Scientist: The target is a ribosomal subunit interface protein from unclassified Betaproteobacteria: MEPDSIRALIEHQSAELRALFPQITDCHSALEQWSEDGERRHSLWLDIRWPQRQALVSGPALHDAQAAVDAAFRLARERVAPTARA
The starting binder is a nanobody: EVQLVESGGGLVQPGGSLRLSCAASGGISSDDIMGWFRQAPGKEREFVAAIELSSGRKAYADSVKGRFTISADNSKNTAYLQMNSLKPEDTAVYYCAKTNYGPDADWGQGTLVTVSS

In silico complex, binder last:
Amino acid sequence: MEPDSIRALIEHQSAELRALFPQITDCHSALEQWSEDGERRHSLWLDIRWPQRQALVSGPALHDAQAAVDAAFRLARERVAPTARA
Amino acid sequence: EVQLVESGGGLVQPGGSLRLSCAASGGISSDDIMGWFRQAPGKEREFVAAIELSSGRKAYADSVKGRFTISADNSKNTAYLQMNSLKPEDTAVYYCAKTNYGPDADWGQGTLVTVSS
Repeated sequence: MEPDSIRALIEHQSAELRALFPQITDCHSALEQWSEDGERRHSLWLDIRWPQRQALVSGPALHDAQAAVDAAFRLARERVAPTARA
Repeated sequence: EVQLVESGGGLVQPGGSLRLSCAASGGISSDDIMGWFRQAPGKEREFVAAIELSSGRKAYADSVKGRFTISADNSKNTAYLQMNSLKPEDTAVYYCAKTNYGPDADWGQGTLVTVSS
């Protein structure tokens, strides 16, 4: 695990998400990593907040850490889009 | 309307343990994520732990990994947070949340956990 490069990717994607949704006040993440049948798995969970609202995203479990981060943020955009839920 | 009721908070010494429960009166489904958050005075509400009910997958904040365990009993519509090795900085009101991947979540009233000698 290279936490510095994964953290940099998460911070970059968080900044892009906040640029898309400027009302977001906090984007907190939890990266879960484990081994299953000798294979590494990664899943990024996101806690996204804006005034009076919060979305919790559970990203898919993937072998590639970058792919897991990308997938979680893609889900975040879909689930926090204000036009469908606001 | 779903109602969430937290219980199990209290006063405990550092190094002690508590188990929090969150009963969901409207039921829970495989689409739900159950989560625990906490808020200390003067601080923002902090993510603690969550469980995706469809998969059993769990996530924890770094500050609690190895010490807290989230679980759920779907037959009882209840989520649990086992808190071990408690520290003074764990002192907070703990809230349960239920969400189904949308921007809105259902919240409980909170249960106070105080870790002090």
Where do they meet?

Colleague: Mainly along the target's strands, around E32, W45, Q54, L56 and S58, with R79 on a nearby helix. The nanobody uses both its CDR loops and its framework. Numbering is sequential along each chain, not by an antibody scheme. All structures, and all effects on binding, are computed rather than measured.

Scientist: Does combining I33V, K58G and Y101F in the binder help or hurt?

Colleague: It hurts predicted binding badly. Originally, I33 in CDR1 rests against target L56, K58 in CDR2 grazes target E32 and W45, and Y101 in CDR3 lies against target R79. The variant has no reliable placement, and this design alone cannot apportion the blame.

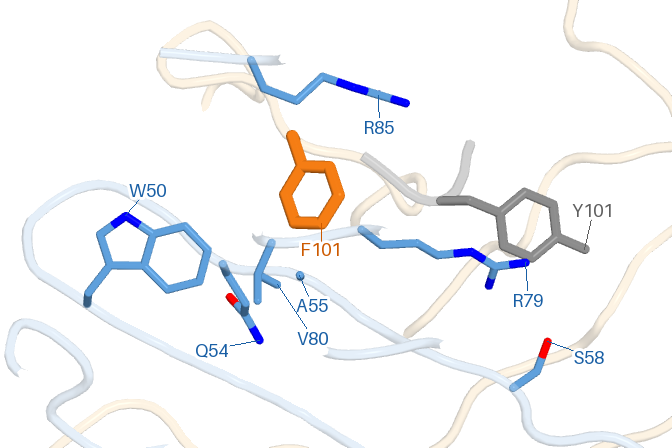
Y101F overlaid on the earlier pose near target Q54 and R79, with the old side chain gray, the new one orange and target residues blue. These views use one predicted model apiece and draw its polar contacts as dashes; the discussion ignores those that don't recur across predictions.

Scientist: Is binding preserved, improved or reduced following I33V alone?

Colleague: Greatly reduced, the prediction says. Valine is one carbon smaller than the isoleucine that meets target L56, and no dependable binding position emerges. The position may need the longer reach.

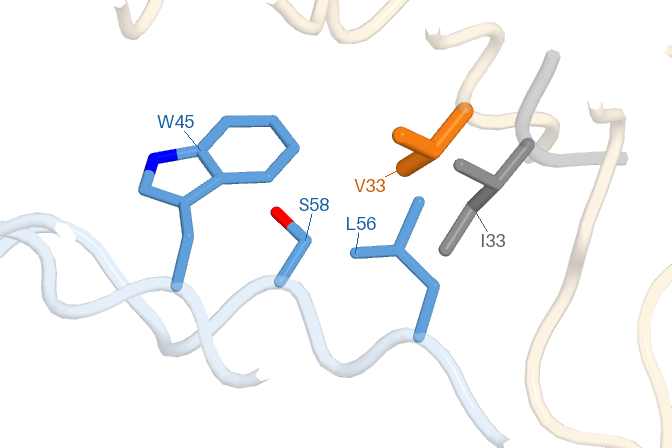
I33V beside target W45, L56 and S58.

Scientist: Can the D104T variant out-bind the running best, still the starting design?

Colleague: No, it is predicted to fall short. D104 in CDR3 forms a salt bridge with target R53, which neutral threonine cannot supply. That is a plausible cause, though the variant's own contacts are uncertain.

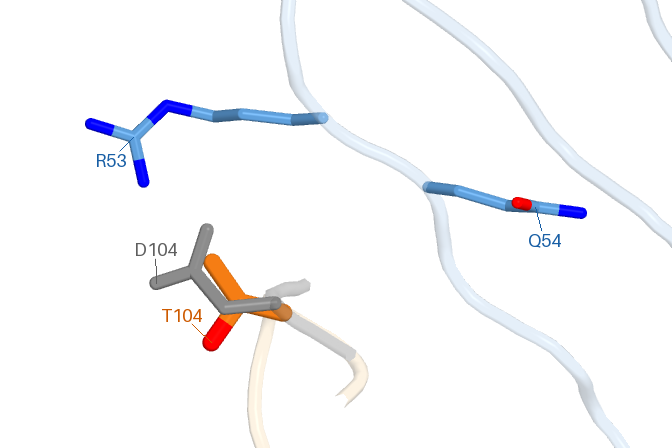
D104T near target R53 and Q54.

Scientist: True or false: G102R makes the nanobody a weaker binder.

Colleague: False; its modelled binding barely shifts. This CDR3 glycine skims target Q54, A55 and R79, while arginine only brushes R79 and P82. Binder F47 loses its contact with target L56, and binder P103 its backbone hydrogen bond to target Q54, at no evident cost. Glycine stays.

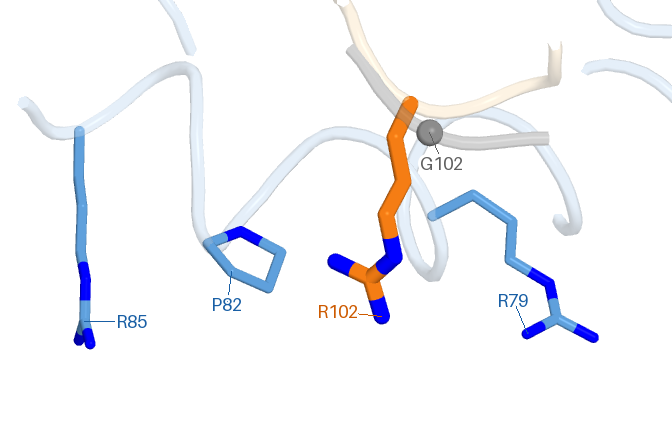
G102R with target R79, P82 and R85.

Scientist: Does D104S reduce the binder's affinity?

Colleague: Yes, computed affinity seems to decrease, and the complex is poorly defined. Serine, like threonine, offers target R53 a hydroxyl in place of a negative charge. Their shared result suggests that the charge matters here.

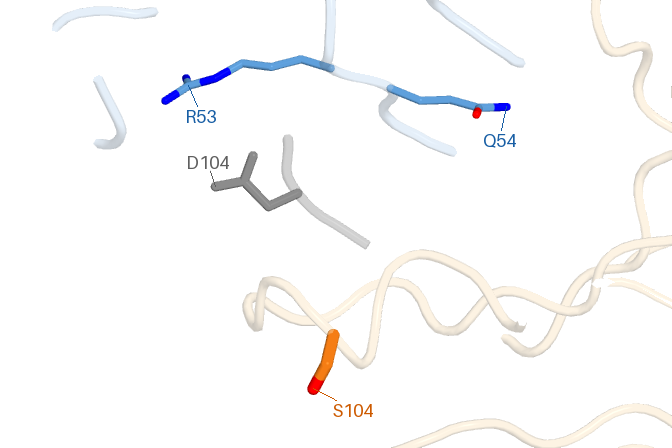
D104S overlaid on the earlier pose, by target R53 and Q54.

Scientist: Does A59M help or hurt?

Colleague: It hurts, with a large predicted loss. A59 in CDR2 sits against target E32 and W45. Methionine leaves the binder without a convincing fit, perhaps because a long side chain crowds a space suited to a methyl group.

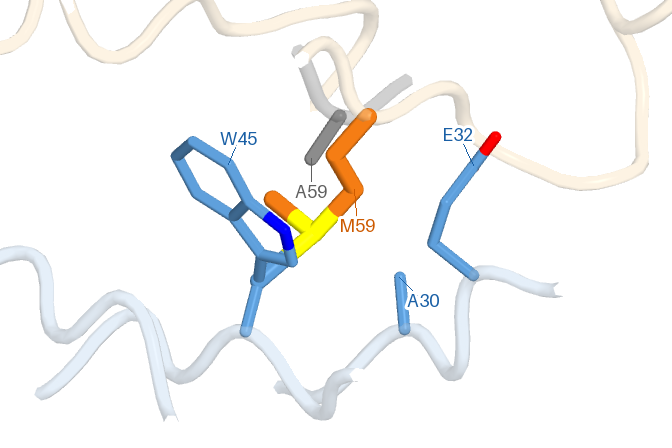
A59M among target A30, E32 and W45.

Scientist: Is binding preserved, improved or reduced following T99Q?

Colleague: Improved in the prediction, making this the running best. Threonine in CDR3 hardly reaches target L56. Glutamine lies against A55 and L56 and hydrogen-bonds to the L56 backbone. Its longer, amide-tipped side chain apparently suits this strand, outweighing the loss of binder P103's backbone bond to target Q54.

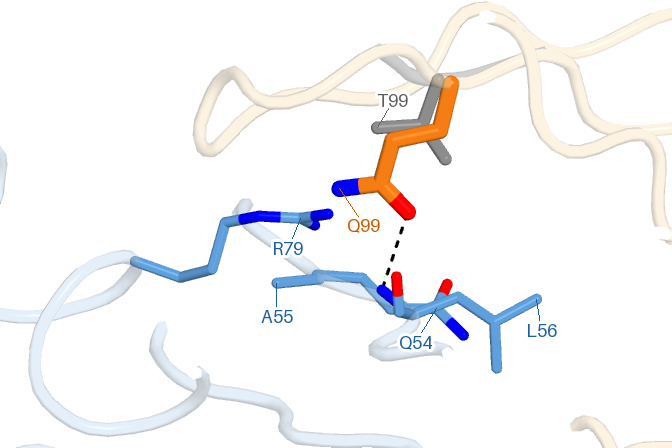
T99Q alongside target Q54, A55, L56 and R79.

Scientist: Can an E52V variant out-bind that running best?

Colleague: No, it is expected to fall far short. E52 in CDR2 leans on target W45 and hydrogen-bonds to S58. Valine is shorter and cannot make that bond, which may be why no trustworthy arrangement appears.

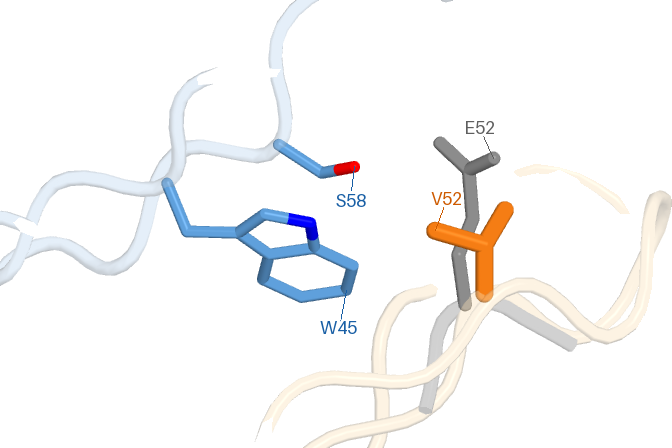
E52V next to target W45 and S58.

Scientist: True or false: A105L weakens binding.

Colleague: False, it is predicted to strengthen it. Alanine in CDR3 just grazes target Q54, whereas leucine settles against Q54 and L56, probably filling spare room with nonpolar surface. Binder F37 also gains contact with L56, although binder R45 loses its hydrogen bond to Q54 and binder Q99 leaves target A55. The running best now carries T99Q and A105L.

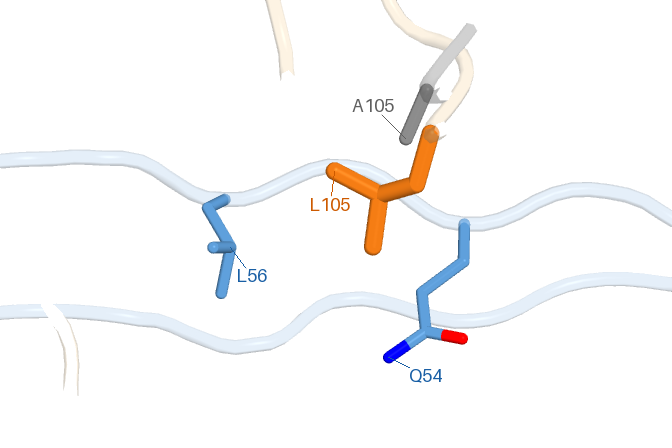
A105L with target Q54 and L56.

Scientist: Do Q99L, P103H and L105I together reduce affinity?

Colleague: Yes, modelled affinity seems to drop sharply. In this CDR3 stretch, leucine gives up Q99's hydrogen bond to the target L56 backbone, histidine replaces a proline lightly touching target W50 and its surroundings, and isoleucine reshapes the side chain against target Q54 and L56. The missing bond is a suspect, but the placement is unreliable and no mutation is isolated.

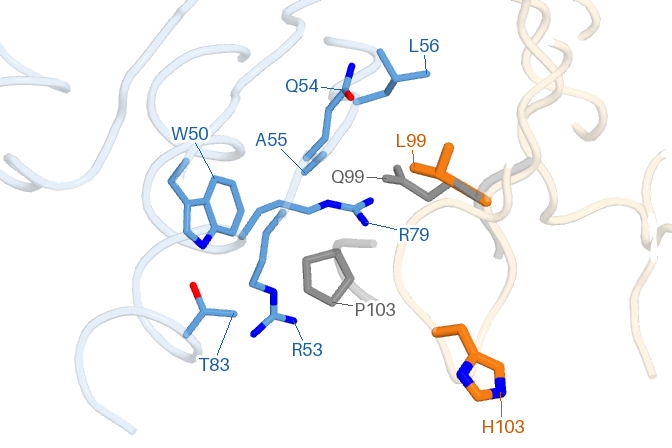
P103H and Q99L overlaid on the earlier pose, near target W50, L56 and R79.

Scientist: Does the combination A50P, R57L and L105D help or hurt?

Colleague: It severely hurts predicted binding, leaving no clear docking position. In CDR2, A50 contacts target W45, while R57 lies against target W34 and hydrogen-bonds to S43 and the G59 backbone. Proline could distort the binder's backbone, leucine cannot make arginine's bonds, and aspartate at 105 would put charge beside nonpolar target L56. Any could contribute.

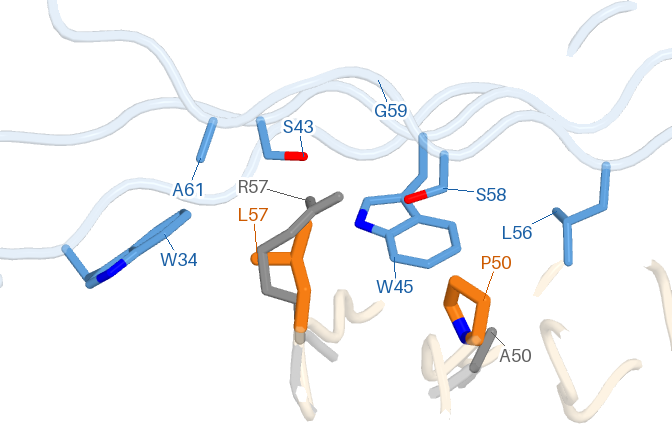
R57L and A50P with target W34, S43, W45 and G59.

Scientist: Is binding preserved, improved or reduced following R57W?

Colleague: Much reduced, as computed, and the new contacts cannot be trusted. Tryptophan is large but rigid, and probably cannot reproduce the way arginine's flexible chain reaches both target S43 and the G59 backbone.

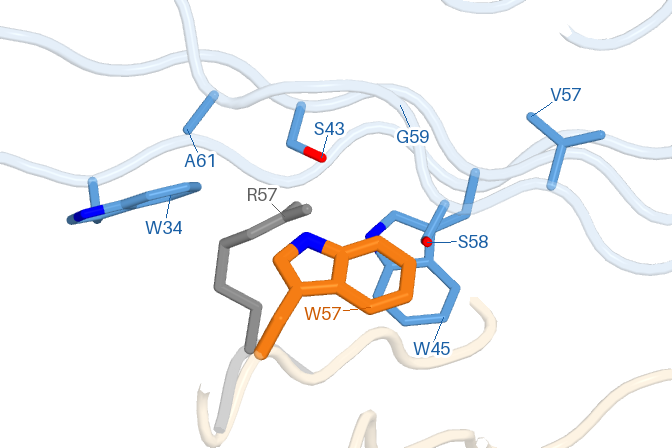
R57W overlaid on the earlier pose, among target W34, S43 and G59.

Scientist: Can the I28L variant out-bind the running best?

Colleague: No, the prediction is a tie. Neither side chain at this CDR1 position keeps a lasting contact with the target, so a neutral result makes sense. The mutation is not carried forward.

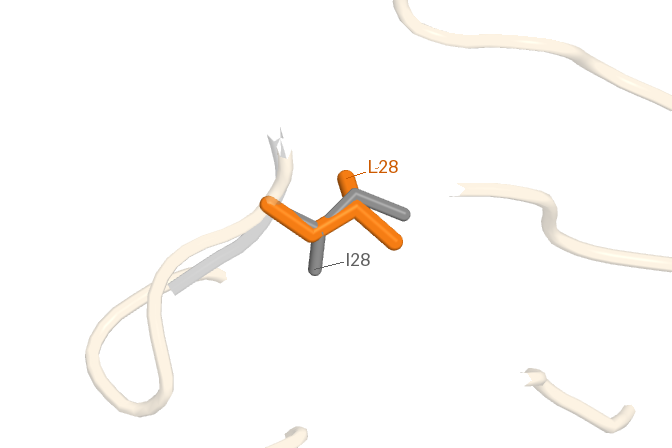
I28L, with no target residue close enough to draw.

Scientist: True or false: I33L makes it a weaker binder.

Colleague: False; predicted binding hardly moves. I33 now only skims target W45, L56 and S58, and leucine engages them more fully. However, binder F37 and L105 lose contact with L56, and binder E52 with W45. The gains and losses may cancel, and isoleucine stays.

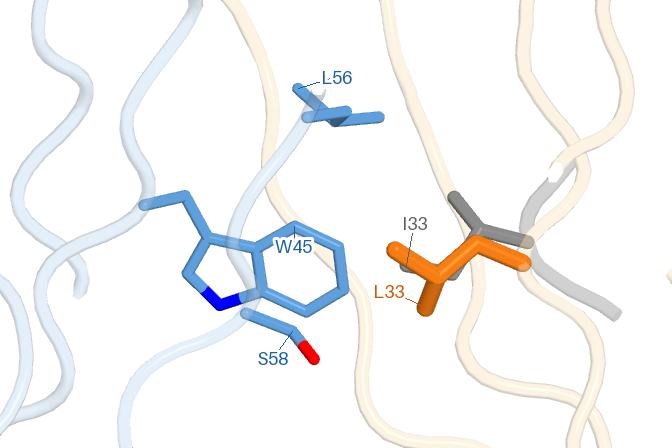
I33L beside target W45, L56 and S58.

Scientist: Do Y101R, P103I and L105I together reduce affinity?

Colleague: No, computed affinity seems steady. Y101 has no stable contact by now, and arginine merely brushes target R79. I103 turns proline's light touches into packing against target W50, A55 and T83, while I105 keeps target Q54 but loses L56. Elsewhere, binder I33 gains target W45, and binder R57 takes over E52's hydrogen bond to target S58 while releasing S43. It looks like an even trade, and none is kept.

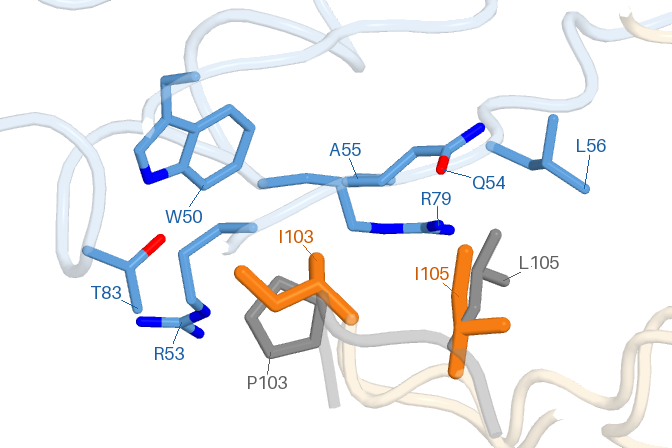
P103I and L105I near target W50, Q54, A55, L56 and T83.

Scientist: Does A59L help or hurt?

Colleague: It hurts predicted binding greatly. Leucine keeps target W45 and reaches A30, but gives up alanine's contact with E32. Binder Y60 also loses its backbone hydrogen bond to E32, and binder F37 and E52 lose packing. New contacts from binder I33, R57 and N100 do not compensate. As with methionine, extra bulk seems to disturb a close fit.

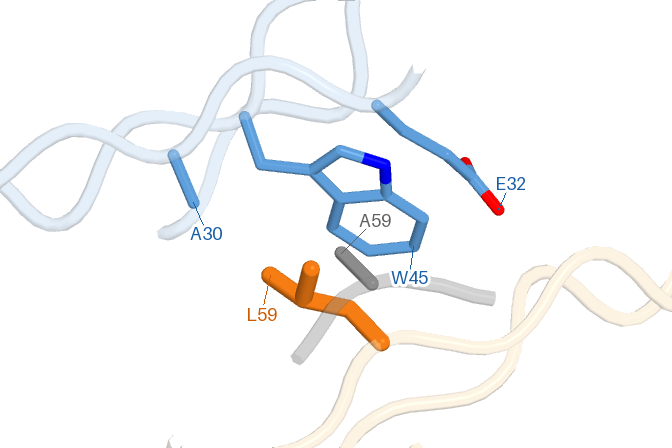
A59L among target A30, E32 and W45.

Scientist: Is binding preserved, improved or reduced following R57M, Q99Y and L105I?

Colleague: Heavily reduced in the prediction, with no credible bound arrangement. Methionine cannot form R57's hydrogen bonds to target S43 and G59, tyrosine may fit poorly where Q99 meets the target L56 backbone, and isoleucine alters the packing beside target Q54. L105I is tolerated in another combination, so suspicion leans toward the other two, without proof.

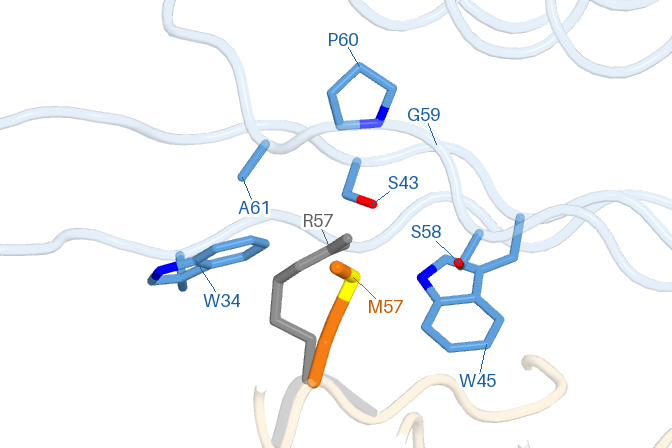
R57M overlaid on the earlier pose, by target W34, S43 and G59.

Scientist: Can a variant with Y101P, P103N and L105W out-bind the running best?

Colleague: Yes, it is predicted to, and all three are kept. Position 101 has no steady target contact before or after. N103 replaces proline's glancing contacts with a hydrogen bond to target R79. W105 covers target Q54 and L56 as leucine does, and its ring NH offers a hydrogen bond to the Q54 backbone.

Elsewhere, binder I33 gains contact with target W45, binder F37 and E52 lose some packing, and binder R45 regains its bond to Q54 while nearing the like-charged target R49. The added hydrogen bonds plausibly help, but no single mutation can take the credit.

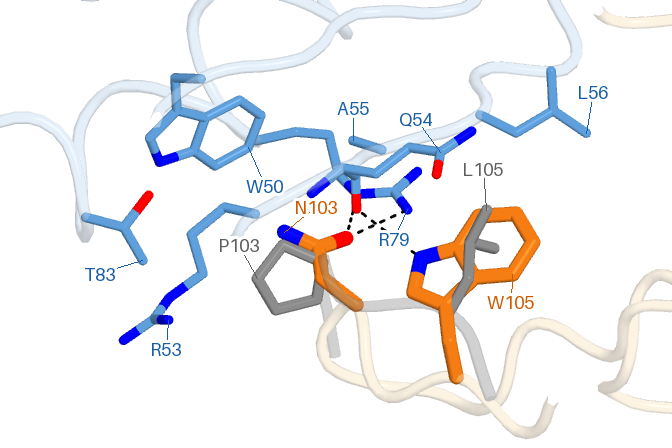
P103N and L105W with target Q54, L56 and R79.

Scientist: Which design is best overall?

Colleague: That one, carrying T99Q, Y101P, P103N and A105W relative to the start, all in CDR3. It is predicted to bind far better than the starting design, with a confidently modelled interface. Its sequence is: EVQLVESGGGLVQPGGSLRLSCAASGGISSDDIMGWFRQAPGKEREFVAAIELSSGRKAYADSVKGRFTISADNSKNTAYLQMNSLKPEDTAVYYCAKQNPGNDWDWGQGTLVTVSS

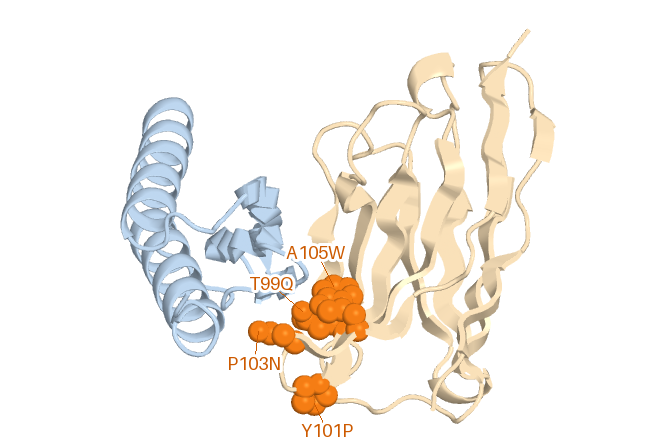
The whole final complex, with the target pale blue, the binder pale orange and side chains that differ from the start as orange spheres.

Scientist: What does this target want from a binder?

Colleague: The predictions favor CDR3 side chains that both cover the target's Q54 to L56 strand and hydrogen-bond to its backbone: glutamine at 99, and a large residue at 105, either leucine for packing or tryptophan for both roles. Asparagine at 103 reaches target R79, as Q99 does in the final design, though its separate value is unknown.

In CDR2, they favor keeping E52 for target S58, R57 for target S43 and G59, and a small alanine at 59 against target E32 and W45. Binder position 33 accepts isoleucine or leucine. The framework adds contacts, including F47 with target L56 and K65's salt bridge to target E32.

They disfavor bulk at 59, valine at 33 or 52, and tryptophan at 57. Removing D104's charge also appears costly in the starting design, although its salt bridge is not among the final contacts.